Interviewer: An arginine on a strand of the target, a PaaI family thioesterase from a Solirubrobacterales bacterium, sits at the heart of this nanobody's site.

The target is: MALVHHELCFGCGRTNLFGLLLELEASRPGGLTGRCFLKQDHQGPERGTAHDGVISAAVSDAMALACGPGAMARELHVELLGTAPVGTFLEIEAELAQGGEPSQPDAGELIQAVATASAEGRLVARARGVYGLPEPG

The starting nanobody is: QVQLQESGGGLVQAGGSLRLSCAASGSTVADNEMTWYRQAPGKQREWVATMTRSGRIYYASSVEGRFTLSRDNAKNTVYLQMNSLKPEDTAVYYCNLFSFTADYWGQGTQVTVSS

The two are predicted to dock like this:
Amino acid sequence: MALVHHELCFGCGRTNLFGLLLELEASRPGGLTGRCFLKQDHQGPERGTAHDGVISAAVSDAMALACGPGAMARELHVELLGTAPVGTFLEIEAELAQGGEPSQPDAGELIQAVATASAEGRLVARARGVYGLPEPG
Amino acid sequence: QVQLQESGGGLVQAGGSLRLSCAASGSTVADNEMTWYRQAPGKQREWVATMTRSGRIYYASSVEGRFTLSRDNAKNTVYLQMNSLKPEDTAVYYCNLFSFTADYWGQGTQVTVSS
């Protein structure tokens, strides 16, 4: 079973053909694993490699889903440890600090999460994020 | 507070081996991503190896096949076994603990590989 924000989400949306089509599933308690294919359209300034913003979007989307539906990023910190070639899969692991199954946070609650991304058996990025629900308008 | 103590560095001839240790206190190595970095004089800090929270292990291409990362949860310690050492491996090696909230660093241990 795959987790999805909505159909047009850039990260995981099933009908967003310009997006990552990130496929995630529950793993150990409090965690998600999955992957997305890095398309030619995902290239960054270095030809043949994915944009660092694409890597960042993938890990942020995964961390948000781990925190639960409706969680939105407040802070995102990404350390880029390597590059990911287009034409390969980016593999992602995400885990929330509280452990357990993904759940909807209470209004105003902040949740911390971490993620790693790898490609072709090599570490590409590690990330830390803070997520919460938007305040009612 | 989280503290990391590296040990096991020293002087070794090319082709030799060393085992580095990183003992943690104030947090657990099993619950956090553990990474070794190294820094040679006049160079930027270079990533060497990582054990993720799920237990997966990744190596930099420059050390793959020669270095092995492992963990002893009972001793709250990670190890970097370095075989077939080359002069290019000469550096200060740093242990890093990557938690949900912060990075923690040891003081580093010097590895010197003579030709």
């Amino acid at each position: 079973m795959a987790l999805v924000h909505h159909e047009l989400c850039f990260g995981c949306g099933r009908t967003n053909l310009f997006g990552l089509l990130l496929e995630l599933e529950a793993s150990r308690p409090g965690g998600l694993t999955g992957r997305c294919f890095l398309k030619q359209d995902h290239q960054g300034p270095e030809r043949g490699t994915a944009h660092d913003g694409v890597i960042s979007a993938a890990v942020s989307d995964a961390m948000a889903l781990a925190c639960g539906p409706g969680a939105m990023a407040r802070e995102l910190h990404v350390e880029l440890l390597g590059t990911a070639p287009v034409g390969t899969f980016l593999e992602i692991e995400a885990e929330l600090a509280q452990g357990g199954e993904p759940s909807q946070p209470d209004a105003g609650e902040l949740i911390q999460a971490v993620a790693t991304a790898s490609a072709e058996g090599r570490l590409v990025a590690r990330a830390r994020g803070v997520y919460g629900l938007p305040e009612p308008g | 507070q989280v503290q990391l103590q590296e040990s096991g560095g020293g002087l070794v001839q090319a082709g030799g081996s060393l085992r580095l240790s990183c003992a943690a206190s104030g947090s657990t190595v099993a619950d956090n991503e553990m990474t070794w970095y190294r820094q040679a004089p006049g160079k930027q800090r270079e990533w060497v190896a990582t054990m993720t929270r799920s237990g997966r292990i990744y190596y930099a291409s420059s050390v793959e096949g020669r270095f092995t990362l492992s963990r002893d949860n009972a001793k709250n310690t990670v190890y970097l076994q370095m075989n077939s050492l080359k002069p290019e491996d000469t550096a200060v090696y740093y242990c890093n603990l990557f938690s949900f909230t912060a990075d923690y660093w040891g003081q580093g241990t010097q590895v010197t590989v003579s030709s």

What surrounds that arginine?

Designer: Numbering each chain sequentially, it is the target's Arg126, flanked by Val114, Leu123 and Arg128. The binder meets it with hydrogen bonds, aromatic packing and a salt bridge. All structures and binding effects here are computed estimates, with no experimental test behind them.

Interviewer: How does the binder take R56N in CDR2 with T101S in CDR3?

Designer: The pair is predicted to be harmless, with no real gain, so the starting design remains the parent, the one to beat. Asn56 hydrogen-bonds to the target's Glu93, which Arg56 only grazes. Ser101, like the threonine, hardly reaches the target.

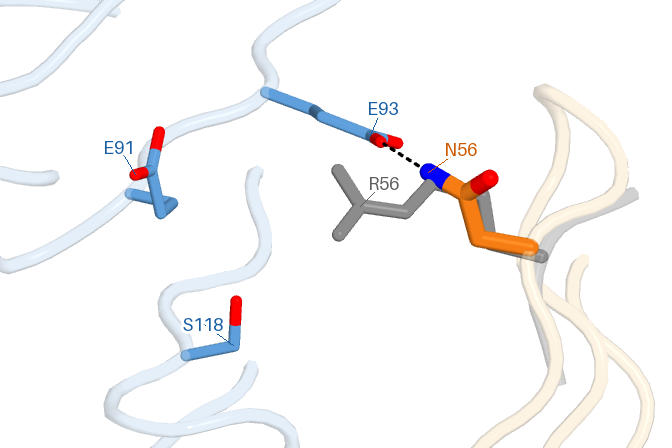
R56N beside target Glu91, Glu93 and Ser118, with the old side chain gray, the new orange and the target blue. These views use one predicted model apiece and draw its polar contacts as dashes; a bond that most other predictions lack is treated as absent in the text.

Interviewer: What about Y58V in CDR2 with T101Y?

Designer: The modelled interface improves, and this candidate becomes the parent. Val58 keeps contact with the target's Gly121 but gives up the tyrosine's hydrogen bond to Ser118 and its wider packing. Tyr101 now rests against target Glu101 and Gln112. Elsewhere, binder Glu33 and Thr52 gain hydrogen bonds to target Thr116 and Glu93, respectively. Neither mutation can be credited alone.

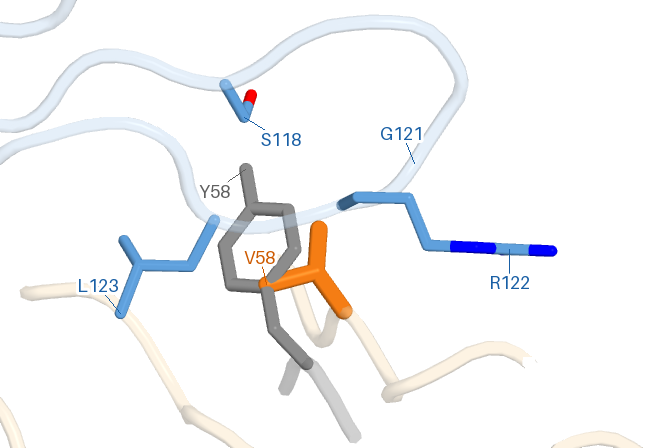
Y58V with target Ser118, Gly121, Arg122 and Leu123.

Interviewer: And F98N with S99A, in CDR3?

Designer: The modelled interface deteriorates sharply. In the parent, Phe98 lies against the target's Val114, Arg126 and Arg128, while the Ser99 backbone hydrogen-bonds to Arg128. The candidate has no reliable placement. Asparagine probably cannot replace the ring's broad surface, though the alanine may contribute.

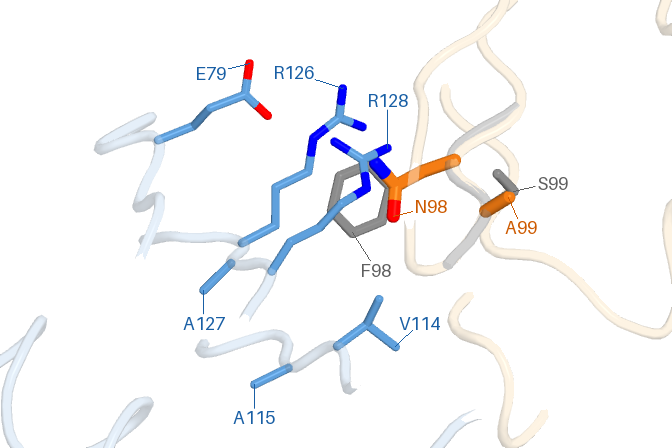
F98N and S99A laid onto the parent's pose, near target Val114, Arg126 and Arg128.

Interviewer: What does E33Y do in CDR1?

Designer: It is predicted to be very harmful. Glu33 both touches and hydrogen-bonds to the target's Thr116, and with tyrosine the binder's position becomes uncertain. A bulky ring may suit this polar contact poorly.

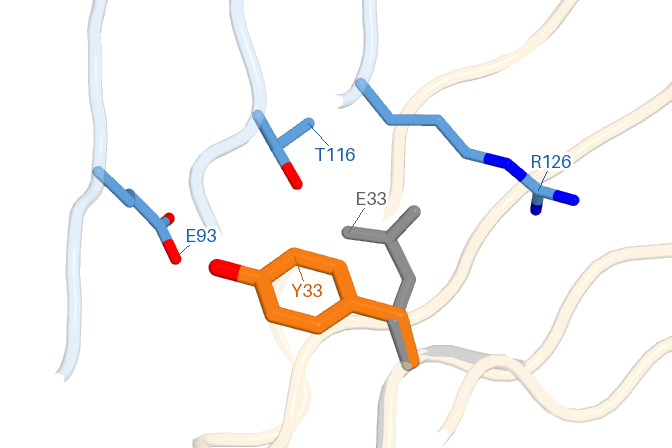
E33Y laid onto the parent's pose, near target Glu93, Thr116 and Arg126.

Interviewer: How does S99G fare?

Designer: It is predicted to be helpful and is carried forward. The backbone hydrogen bond to the target's Arg128 is unchanged, so contacts do not explain the gain. Glycine allows more backbone angles, which may let CDR3 settle more comfortably.

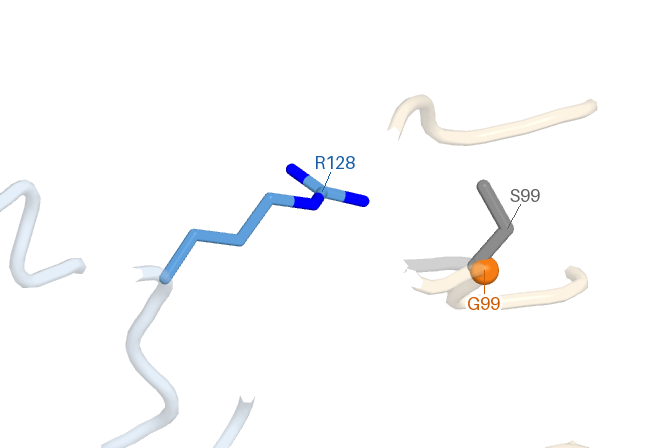
S99G beside target Arg128.

Interviewer: What happens with E33L?

Designer: The modelled interface deteriorates badly, leaving no dependable pose. Leucine is close to glutamate in size, but its side chain cannot hydrogen-bond to the target's Thr116. That suggests lost polarity or charge matters, beyond bulk.

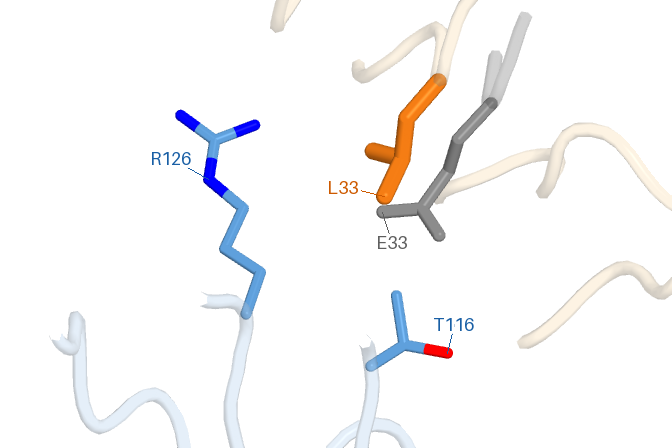
E33L with target Thr116 and Arg126.

Interviewer: And E33F?

Designer: This too is predicted to be very harmful, with no clear docking arrangement. Like tyrosine and leucine, phenylalanine removes the carboxylate that accepts a hydrogen bond from the target's Thr116, the likely common cause.

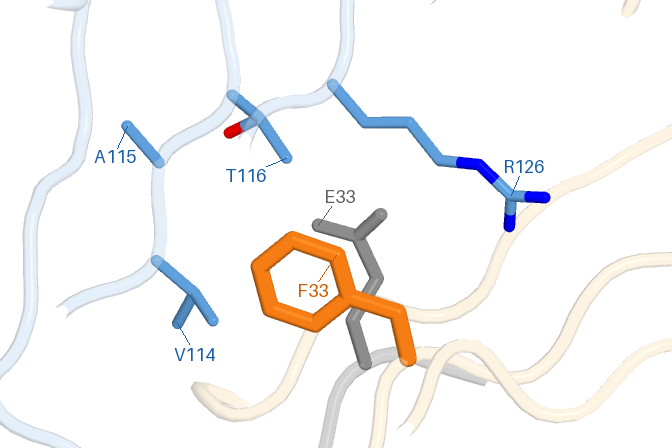
E33F among target Val114, Ala115, Thr116 and Arg126.

Interviewer: What comes of F98Y with Y101W?

Designer: The modelled interface deteriorates greatly, although both residues stay aromatic. The parent's Phe98 covers the target's Val114 and neighboring arginines, and its Tyr101 meets target Ala97 and Gln112. The candidate cannot be placed with confidence. The added hydroxyl or the larger indole might not fit.

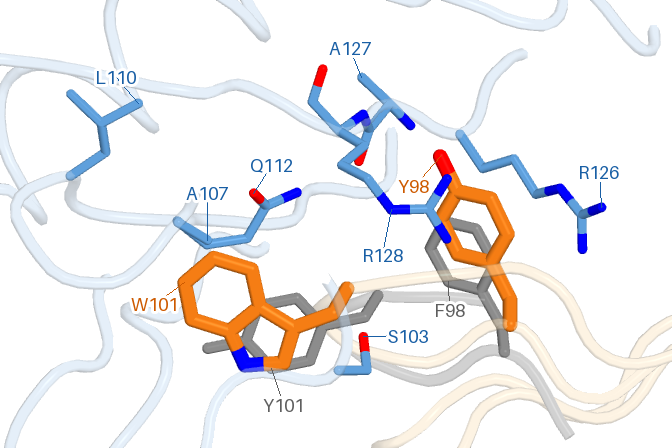
F98Y and Y101W near target Leu110, Gln112, Arg126 and Arg128.

Interviewer: How about D31T in CDR1 with T52D in CDR2?

Designer: Together they are predicted to be strongly harmful, and the pose is unresolved. The parent's Asp31 forms a salt bridge with target Arg28, and its Thr52 hydrogen-bonds to target Glu93. The mutations remove the first charge pair and could set two acids side by side.

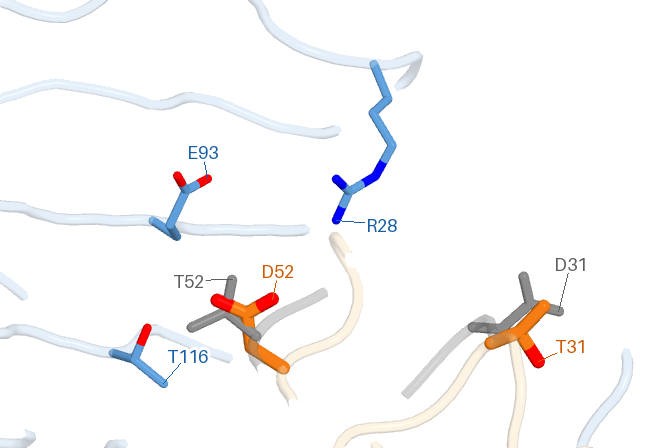
T52D and D31T with target Arg28, Glu93 and Thr116.

Interviewer: What does T50K do in CDR2?

Designer: The modelled interface deteriorates severely. Thr50 only brushes the target's Leu123, so lost contact hardly explains why no trustworthy pose remains. A long, positive side chain may be unwelcome near this arginine-rich surface.

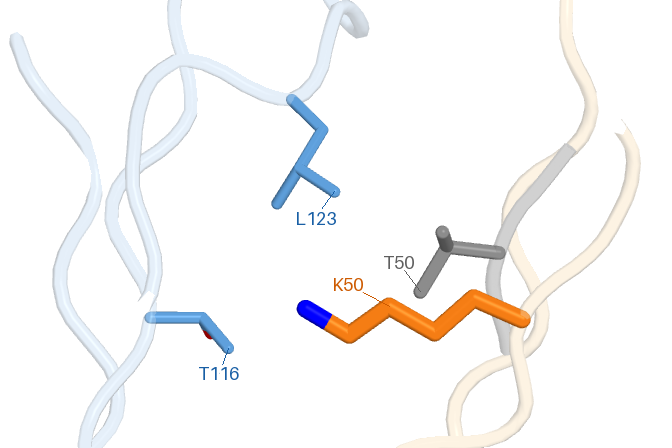
T50K near target Thr116 and Leu123.

Interviewer: And E33P with R56S?

Designer: The pair is predicted to be very harmful, with no settled orientation. Proline cannot reproduce Glu33's hydrogen bond to target Thr116, and it constrains the backbone. In this parent, Arg56 makes a salt bridge to target Glu93 and a hydrogen bond to Ser118, so serine may cost something too.

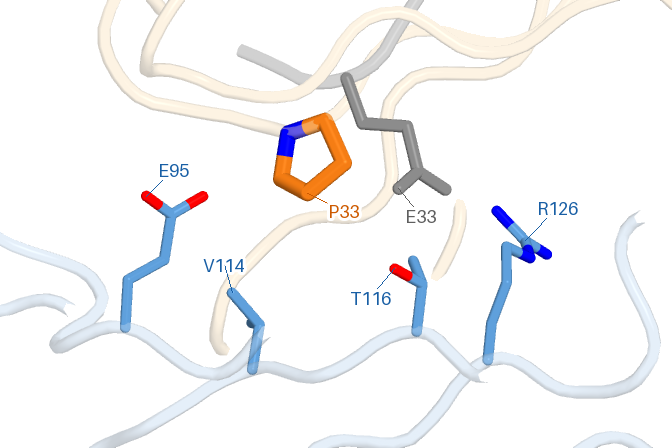
E33P among target Glu95, Val114, Thr116 and Arg126.

Interviewer: What of E33Q with Y101G?

Designer: The modelled interface deteriorates steeply, and the binder's placement is doubtful. Glutamine keeps glutamate's shape without its charge, while glycine removes the ring resting on target Ala97 and Gln112. Because they change together, this does not establish that position 33 needs the charge.

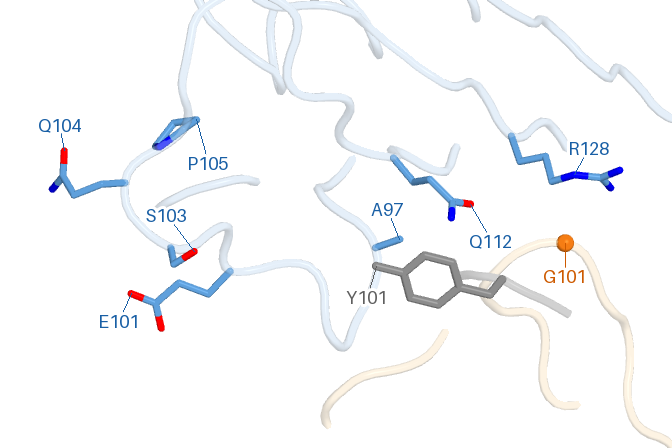
Y101G near target Ala97, Glu101, Gln112 and Arg128.

Interviewer: How does N96V in CDR3 turn out?

Designer: It is predicted to be highly harmful. Asn96 hydrogen-bonds to the target's Arg126, which a valine side chain cannot do, and no convincing complex emerges. The arginine appears to need a polar partner here.

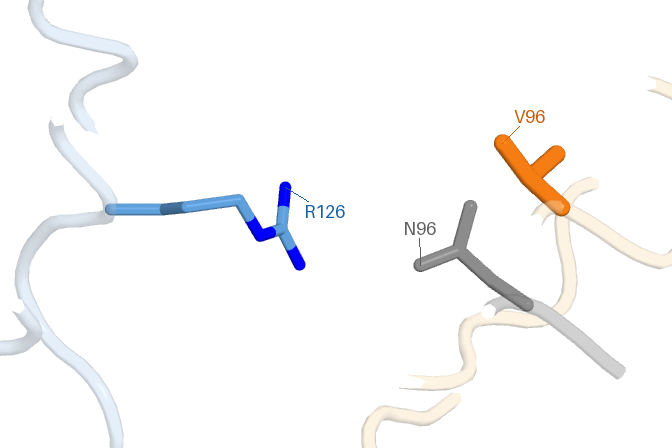
N96V beside target Arg126.

Interviewer: What about T52N with F98D?

Designer: The modelled interface deteriorates drastically, with no reliable pose. Asparagine alters the binder's contact with target Glu93, and aspartate removes the ring over target Val114, Arg126 and Arg128. An acid might seem suited to arginines, but their flat faces and aliphatic stems also favor aromatic packing. Either mutation could be responsible.

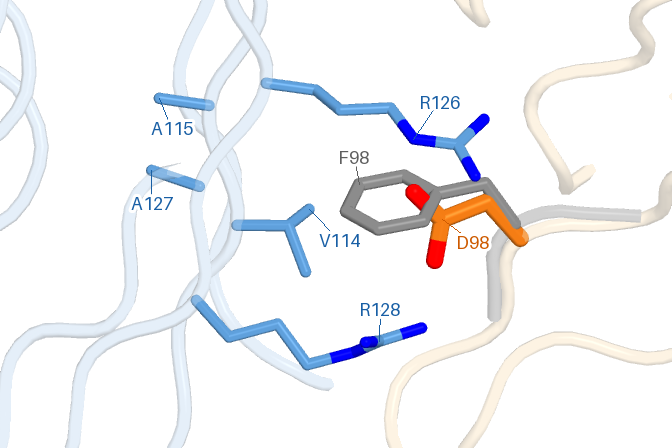
F98D laid onto the parent's pose, near target Val114, Arg126 and Arg128.

Interviewer: And D103Q in CDR3?

Designer: It is predicted to be very harmful, leaving the docking uncertain. Asp103 sits near the target's like-charged Glu79 but forms salt bridges with Arg126 and Arg128. Losing those attractions probably outweighs any relief from repulsion.

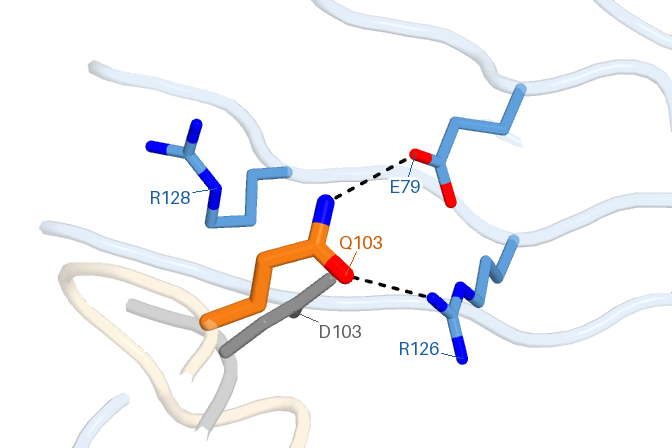
D103Q with target Glu79, Arg126 and Arg128.

Interviewer: What follows from T52H?

Designer: The modelled interface deteriorates by a wide margin. His52 still touches the target's Glu93, but its hydrogen bond goes to Thr116 instead. Binder Glu33 loses its hold on Thr116, and binder Ser54 its backbone hydrogen bond to Glu93. The larger histidine seems to gain a partner at its neighbors' expense.

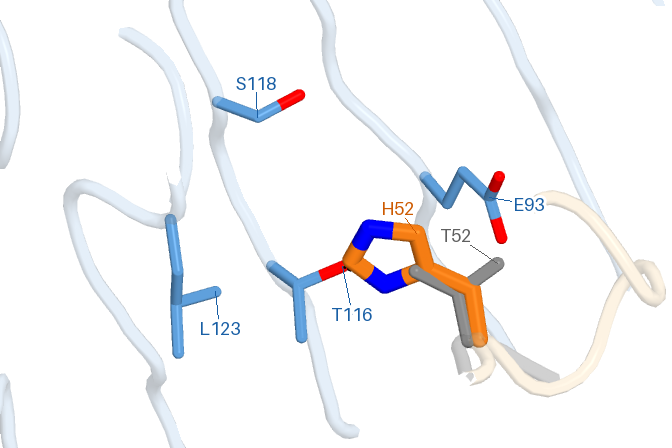
T52H among target Glu93, Thr116, Ser118 and Leu123.

Interviewer: How does D31A with V58K compare?

Designer: This candidate is predicted to be strongly harmful. Lys58 keeps the contact with target Gly121, adding a salt bridge to Glu91 and a hydrogen bond to Ser118. However, Ala31 loses the bridge to target Arg28, binder Arg56 loses its bond to Ser118, and binder Glu33 and Ser54 also shed contacts. The losses apparently dominate, though their cause cannot be assigned to one mutation.

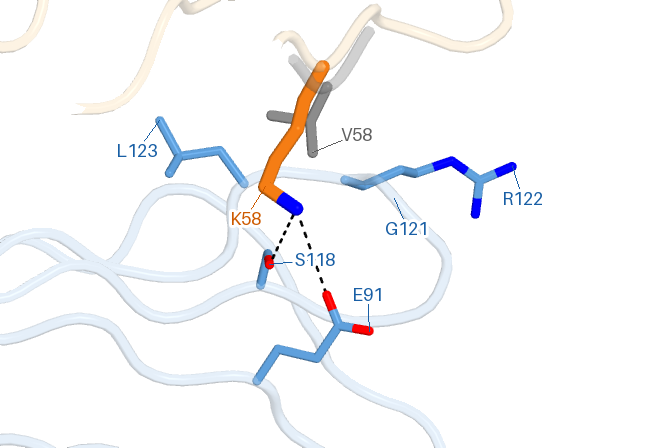
V58K near target Glu91, Ser118 and Gly121.

Interviewer: What does T50D do?

Designer: The modelled interface improves, making this the parent. Asp50 sits against the target's Leu123, which threonine only skims. Binder Thr35 regains a hydrogen bond to target Arg126, and binder Tyr59 a backbone one to target Arg122. In exchange, the binder loses Ser54's backbone bond to Glu93 and Tyr101's contact with Ala97. Given the lysine result, negative charge may suit the nearby Arg126, although Asp50 shows no salt bridge.

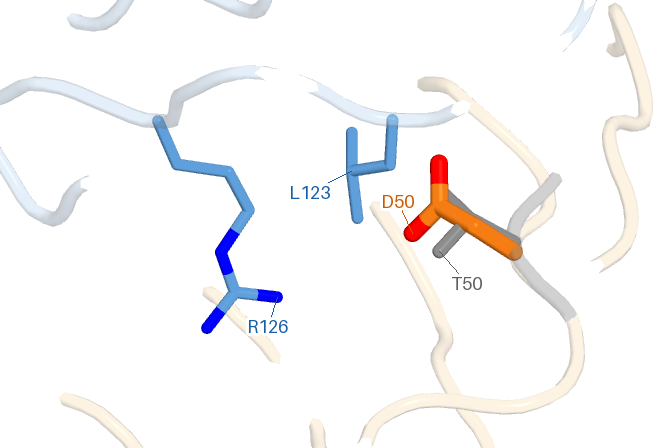
T50D with target Leu123 and Arg126.

Interviewer: Which design comes out best overall?

Designer: The one carrying T50D, Y58V, S99G and T101Y. Its modelled interface is confidently placed and improves greatly on the start.

Its sequence is: QVQLQESGGGLVQAGGSLRLSCAASGSTVADNEMTWYRQAPGKQREWVADMTRSGRIVYASSVEGRFTLSRDNAKNTVYLQMNSLKPEDTAVYYCNLFGFYADYWGQGTQVTVSS

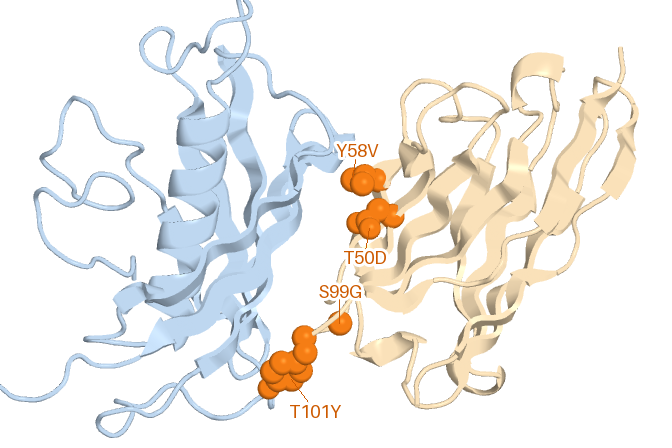
The final complex, with the target pale blue, the binder pale orange and the mutated side chains as orange spheres.

Interviewer: What does this target want from a binder?

Designer: The predictions favor surrounding the target's Arg126 and Arg128 with complementary chemistry. On the binder, that means an acid at 103, hydrogen bonds from Thr35, Tyr37 and Asn96, and the ring of Phe98. The CDR3 backbone also holds Arg128, with glycine preferred to serine at 99, while Phe100 covers the target from Glu95 to Ala97.

They also favor binder Glu33 facing target Thr116, a small, polar Thr52 facing target Glu93, and aspartate at 50. The framework's Trp47 and Glu64 engage target Arg122, though no candidate tests them. Val58 and Tyr101 in the binder are supported only as a pair.

The predictions discourage hydrophobic replacements at binder positions 33 and 96, lysine at 50, histidine at 52 and loss of charge at 103. On this surface, a new contact has to be weighed against the ones it displaces.